User: What chemical problem does the site on NADPH-dependent 7-cyano-7-deazaguanine reductase from Frankia casuarinae pose for a 74-residue minibinder?

Target: MALTKLGNPEAKADRSLETFPIDDTSQEIRIDCREFTCRCPITGQPDWATIRIDYRPGGRGLETKSLKLYLETFREEGIFHEHLATLIRDDLVAALAPVQLTVTVNFNARGGIALAASSTYRREA

Starting binder: PLELVETFESEDENGKGPVTNTIRVVTDSEETFEAIEEVARHARKAPNDREGPALFDRGIQALADGVDYRPLLQ

This is the structural model for those sequences.
């Protein structure tokens, strides 16, 4: 599929993820997203987080402007932390078909509690 | 600081491979940590590895927001 968001100042946030072919699948790719926010589903208060994505590609790489726009769609969504990590992992696995992929969501401390949710997918042999 | 790590393993619905879910919780408060451990005990009794992480996260998020977590663990 053609890349429609990269270099397009009129691109709008949606849940679609764009990818491009990668010939060399021996590398591990890390993406750090430091500006994530969503809402607490109990209180509606903002939750702030850093999201890290680590993956070994299976032939496709993730286009990072589409990822930024994808993550912005959560800004007003009330979602539990564990569900967020698994939802993002599932969407990325569907888009990338990776050999291995980990999503880690590190939420800013709240109420004296710091929580990190990590979800790892490994392709079956 | 006081830390609890819970790990749950299951199958990915779309990727058809094993999935590992880890939740790490840290606090400086012994009183808060006792509540975190109580939430964890309820999550470990969940009937499957998919419900455990959801119960744990639900309880911890309530605790972090100052909401009574006990009704959320039923």
């Amino acid at each position: 599929m053609a890349l429609t968001k990269l270099g397009n100042p009129e691109a709008k946030a949606d849940r679609s993820l764009e990818t491009f072919p990668i010939d060399d699948t021996s590398q591990e790719i890390r993406i750090d997203c430091r500006e994530f926010t969503c809402r607490c589903p109990i209180t509606g208060q903002p939750d702030w987080a850093t999201i890290r994505i680590d993956y070994r590609p299976g032939g496709r790489g993730l286009e990072t402007k589409s990822l930024k726009l994808y993550l912005e769609t959560f800004r007003e969504e009330g979602i539990f932390h564990e569900h967020l990590a698994t939802l993002i992992r599932d969407d990325l696995v569907a888009a990338l078909a990776p050999v291995q992929l980990t999503v880690t969501v590190n939420f800013n401390a709240r109420g004296g509690i710091a929580l990190a949710a990590s979800s790892t997918y490994r392709r079956e042999a | 600081p006081l830390e609890l790590v819970e790990t749950f393993e299951s199958e990915d619905e779309n990727g058809k491979g094993p999935v590992t879910n880890t939740i790490r919780v840290v606090t400086d408060s012994e009183e808060t940590f006792e509540a975190i451990e109580e939430v964890a005990r309820h999550a470990r009794k969940a009937p499957n590895d998919r419900e455990g992480p959801a119960l744990f996260d639900r309880g911890i998020q309530a605790l972090a927001d100052g909401v009574d977590y006990r009704p959320l663990l039923q």

Advisor: The binder must satisfy the backbone hydrogen bonds of a strand edge while covering hydrophobic side chains that lie among charged ones. Its second strand pairs with target Ala114 through Arg122, and its second helix meets target Phe80, His81, Glu82, Ile113 and Leu115. Every structure and binding effect here is computed, not measured.

User: For the first step, what does Val19→Ser/Val26→Phe/Asp57→Lys/Asp65→Thr in the binder do to affinity?

Advisor: It reduces predicted affinity, so the starting design stays. On the helix, Lys57 keeps only one of aspartate's hydrogen bonds to the backbone of target His81 and Glu82, and Thr65 gives up a salt bridge to target Arg110. On the strand, Ser19 hydrogen-bonds to target Arg89 and Phe26 rests on target Ala114. No single change can be blamed.

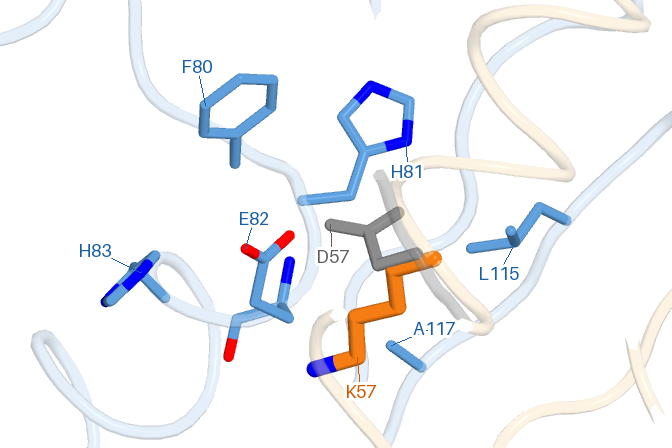
Asp57→Lys near target His81 and Glu82, with the old side chain gray, the new one orange and target residues blue. Only one of the repeated predictions is pictured each time, with dashes for its possible hydrogen bonds; the text counts only contacts that most of the models share.

User: I need a binder at least as good as the best design so far. Does Ala62→Tyr clear that bar?

Advisor: Yes, it is predicted to surpass it, and is kept. On the second helix, alanine hardly reaches target Ile42, whereas tyrosine lies against it. Covering that hydrophobic loop residue probably explains the gain.

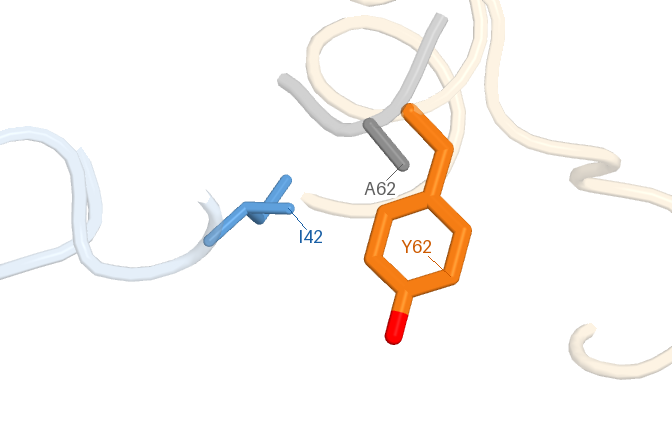
Ala62→Tyr beside target Ile42.

User: Tell me whether Thr22→Ile/Asp57→Ser gains or loses affinity.

Advisor: It gains predicted affinity, and both changes carry forward. Ile22 retains the backbone pairing with target Ser118. Ser57 trades aspartate's bonds to the target backbone for a hydrogen bond with target Glu82, which binder Ala54 and Arg58 now also lean against. Removing a negative charge beside glutamate may help, though this step doesn't separate the two changes.

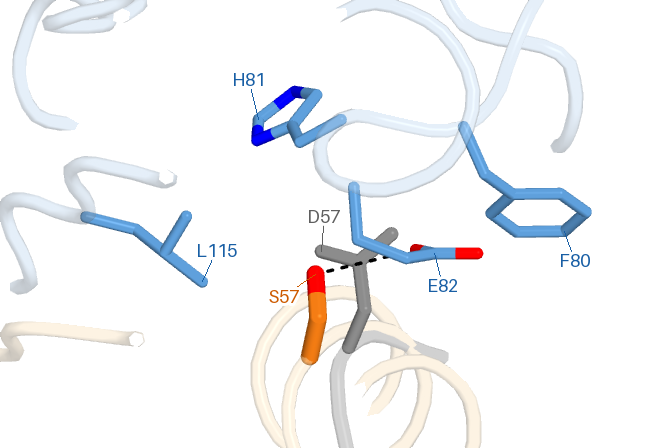
Asp57→Ser near target Phe80, His81 and Glu82.

User: Is binding preserved with Ser57→Met?

Advisor: No, modelled binding is reduced, so serine stays. Methionine touches target His81, Glu82 and Ala117 but loses the hydrogen bond to Glu82, while binder Ile23 loses contact with target Leu115 and Ala117. The longer side chain may crowd its neighbor out.

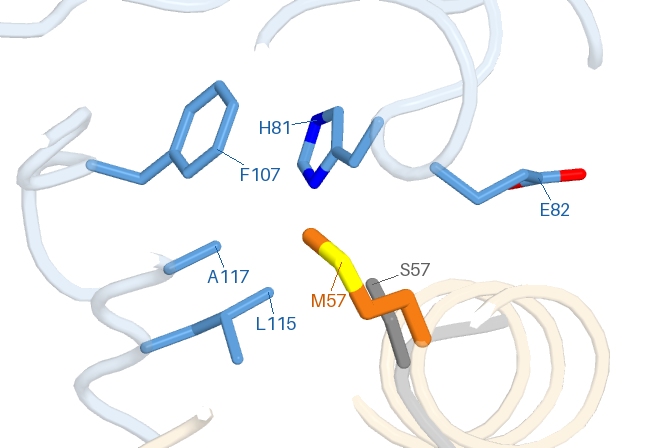
Ser57→Met among target His81, Glu82, Leu115 and Ala117.

User: What does Arg58→Ala do to affinity?

Advisor: It lowers computed affinity and is dropped. From the second helix, arginine lies against target Phe80 and Glu82 and forms a salt bridge with the latter. Alanine keeps only the Phe80 contact, suggesting that the charge pair matters.

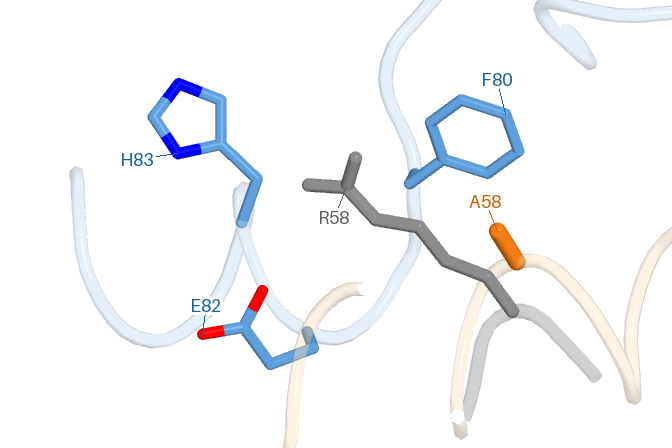
Arg58→Ala near target Phe80 and Glu82.

User: Does Ser29→Asp/Ile60→Val/Asp65→Ala/Val67→Glu at least match the best design so far?

Advisor: Yes, it slightly surpasses it in the prediction, and all four are kept. Val60 still meets target Leu115, and Ala65 exchanges the salt bridge with target Arg110 for contact with target Ile42. In the binder's loops, Asp29 makes no lasting contact and Glu67 only grazes that isoleucine. The small gain can't be assigned to one change.

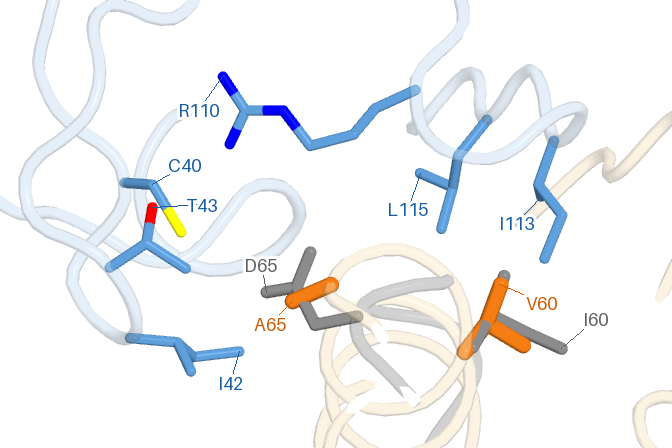
Asp65→Ala/Ile60→Val with target Ile42, Arg110 and Leu115.

User: Does Ile22→Met gain or lose affinity?

Advisor: Neither; predicted affinity is about unchanged, and isoleucine stays. This strand position bonds to target Ser118 through its backbone, which either residue can supply.

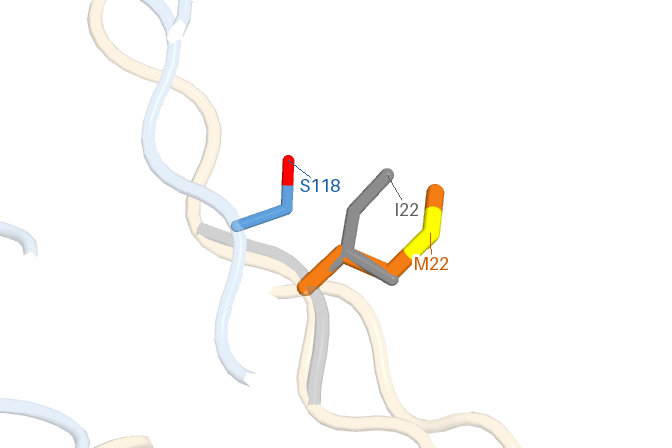
Ile22→Met beside target Ser118.

User: Is binding preserved with Ile22→Thr/Pro53→Ala/Ser57→Asp/Leu63→Ile?

Advisor: Not quite; it is predicted to weaken slightly, so none is kept. Asp57 regains its bonds to the backbone of target His81 and Glu82, and Ala53 meets that glutamate, but binder Ala54 and Arg58 no longer press against it. Thr22 and Ile63 maintain the contacts with target Ser118 and Ile113, respectively. Returning an acid beside the glutamate is a possible cost, though it isn't isolated here.

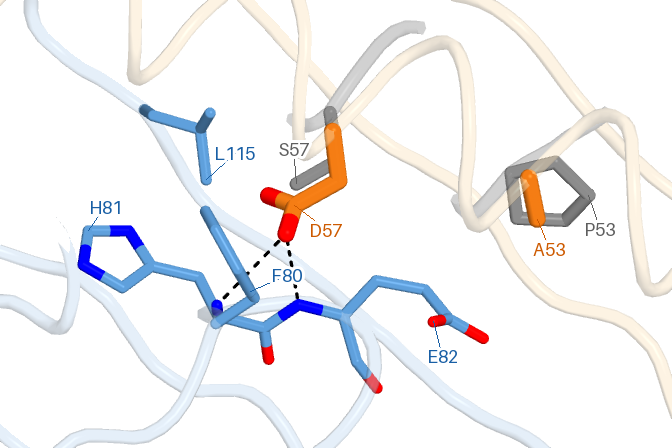
Ser57→Asp/Pro53→Ala near target His81 and Glu82.

User: How does Ile36→Met/Ala64→Ile affect affinity?

Advisor: It leaves computed affinity about the same, and neither change is adopted. Ile64 reaches target Arg110 as well as Ile113, but binder position 36, on the first helix, and binder Leu63 both lose contact with target Ile113. The gains and losses may cancel.

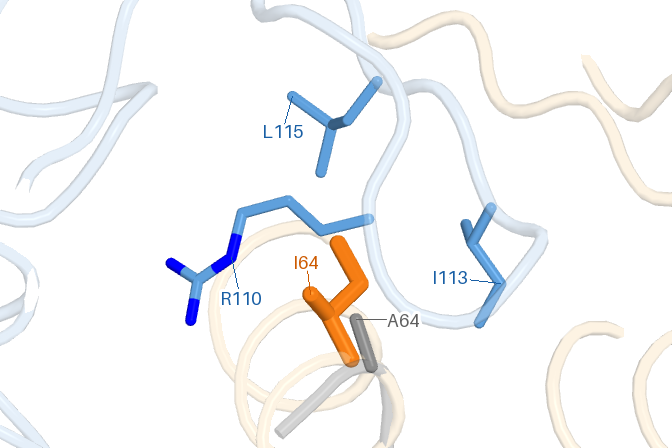
Ala64→Ile near target Arg110 and Ile113.

User: Is the Arg58→Leu variant at least as good as the best design so far?

Advisor: No, its predicted binding falls short, so arginine stays. Leucine touches target Phe80 but loses both the packing and the salt bridge with target Glu82. As alanine also falls short, extra hydrophobic bulk seems no substitute for arginine's reach and charge.

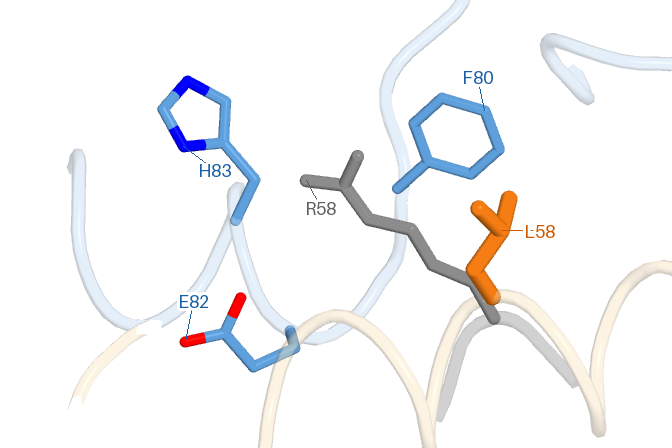
Arg58→Leu near target Phe80 and Glu82.

User: Tell me whether Thr32→Trp/Ser57→Phe/Arg58→Ser/Leu63→Ile gains or loses affinity.

Advisor: It loses a great deal of predicted affinity and is discarded. Trp32 spreads over target Gly111 through Ile113, and Phe57 reaches target Phe107, Leu115 and Ala117. However, positions 57 and 58 lose their hydrogen bond and salt bridge to target Glu82, Ile63 scarcely meets target Ile113, and binder Pro18 unpairs from target Arg122. The added aromatic contact apparently cannot repay these combined losses.

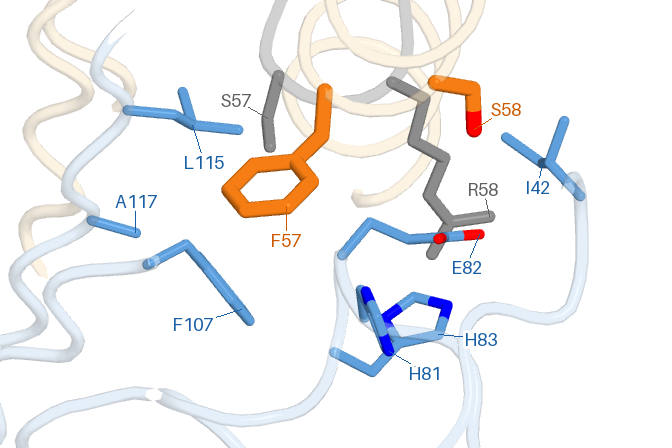
Ser57→Phe/Arg58→Ser among target Glu82, Phe107, Leu115 and Ala117.

User: Does Pro18→Leu preserve binding?

Advisor: Modelled binding is preserved and improved, so leucine is kept. The backbone bond to target Arg122 remains, while proline's packing there and a few nearby contacts disappear, so the contacts don't explain the gain. Leucine may simply suit a strand better than the constrained proline.

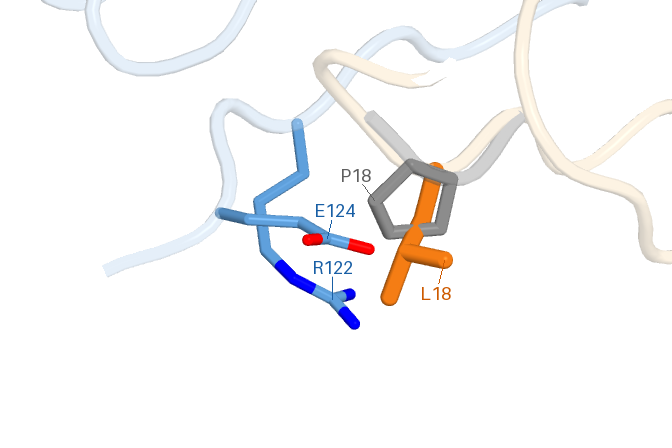
Pro18→Leu near target Arg122 and Glu124.

User: What does Tyr62→Leu do to affinity?

Advisor: It leaves predicted affinity essentially alone, and tyrosine stays. Leucine gives up target Phe80 but still covers target Ile42, which suggests that reaching the isoleucine is this position's main contribution.

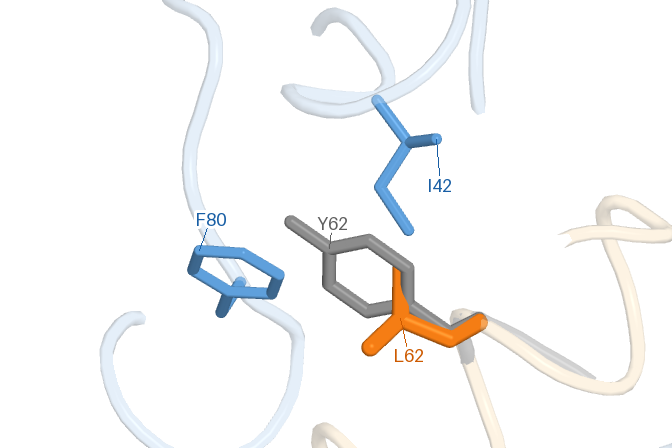
Tyr62→Leu with target Ile42 and Phe80.

User: Does Arg58→Ser meet the bar set by the best design so far?

Advisor: No, it is predicted to fall far short and is rejected. Serine lacks the length and charge that arginine brings to target Phe80 and Glu82. The variant cannot be placed reliably on the target, so its contacts are uncertain and can't explain the size of the drop.

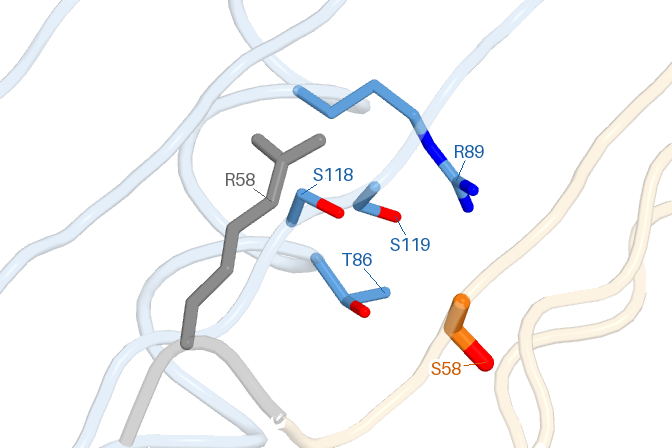
Arg58→Ser, with the old binder laid onto the new pose and target Thr86, Arg89, Ser118 and Ser119 drawn.

User: Is affinity gained or lost with Gly17→Ala/Leu18→Ile/Asn21→Thr/Arg24→Ser?

Advisor: Neither; expected affinity is about level, and the changes are not kept. Along the strand, Ile18 and Ser24 retain backbone bonds to target Arg122 and Ala116, Thr21 still hydrogen-bonds to target Ser119, and Ala17 settles against target Tyr121. The intact pairing probably accounts for the tolerance.

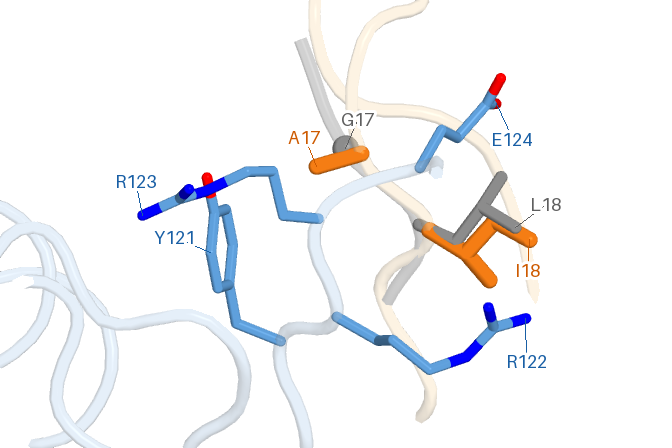
Leu18→Ile/Gly17→Ala alongside target Tyr121 through Glu124.

User: Which design is best overall?

Advisor: The one carrying Pro18→Leu/Thr22→Ile/Ser29→Asp/Asp57→Ser/Ile60→Val/Ala62→Tyr/Asp65→Ala/Val67→Glu. It is predicted to bind far better than the start, with a confidently modelled interface.

Final binder: PLELVETFESEDENGKGLVTNIIRVVTDDEETFEAIEEVARHARKAPNDREGPALFSRGVQYLAAGEDYRPLLQ

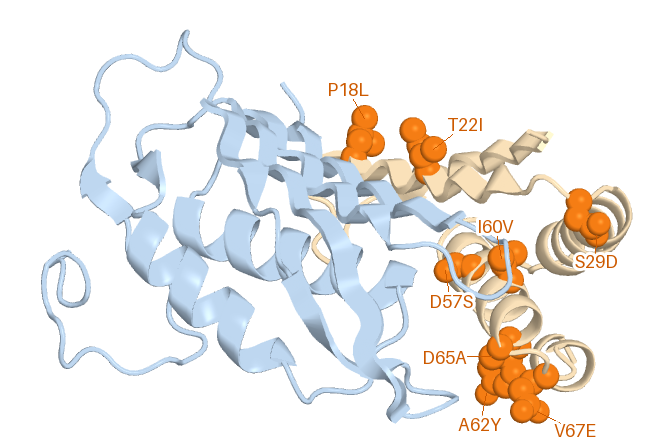
The final complex, with the target pale blue, the binder pale orange and side chains that differ from the start as orange spheres.

User: What does this target want from a binder?

Advisor: The predictions favor a strand whose backbone at positions 18, 20, 22, 24 and 26 pairs with the target's edge. Several side chains there can vary, though leucine is preferred to proline at 18. Beside it, binder Ile23, Val25 and Val60 cover target Leu115, while binder Thr32, Ile36, Leu63 and Ala64 offer largely nonpolar surface to target Ile113.

On the second helix, they favor arginine at 58 to pair with target Glu82, a small hydrogen-bonding residue such as serine at 57, and enough hydrophobic bulk at 62, tyrosine or leucine, to reach target Ile42. Binder Gln61 adds hydrogen bonds to target His81 and Glu82. The predictions argue against replacing binder Arg58 with an uncharged residue, putting a bulky side chain at 57, or giving up the polar bonds to target Glu82 for more hydrophobic contact.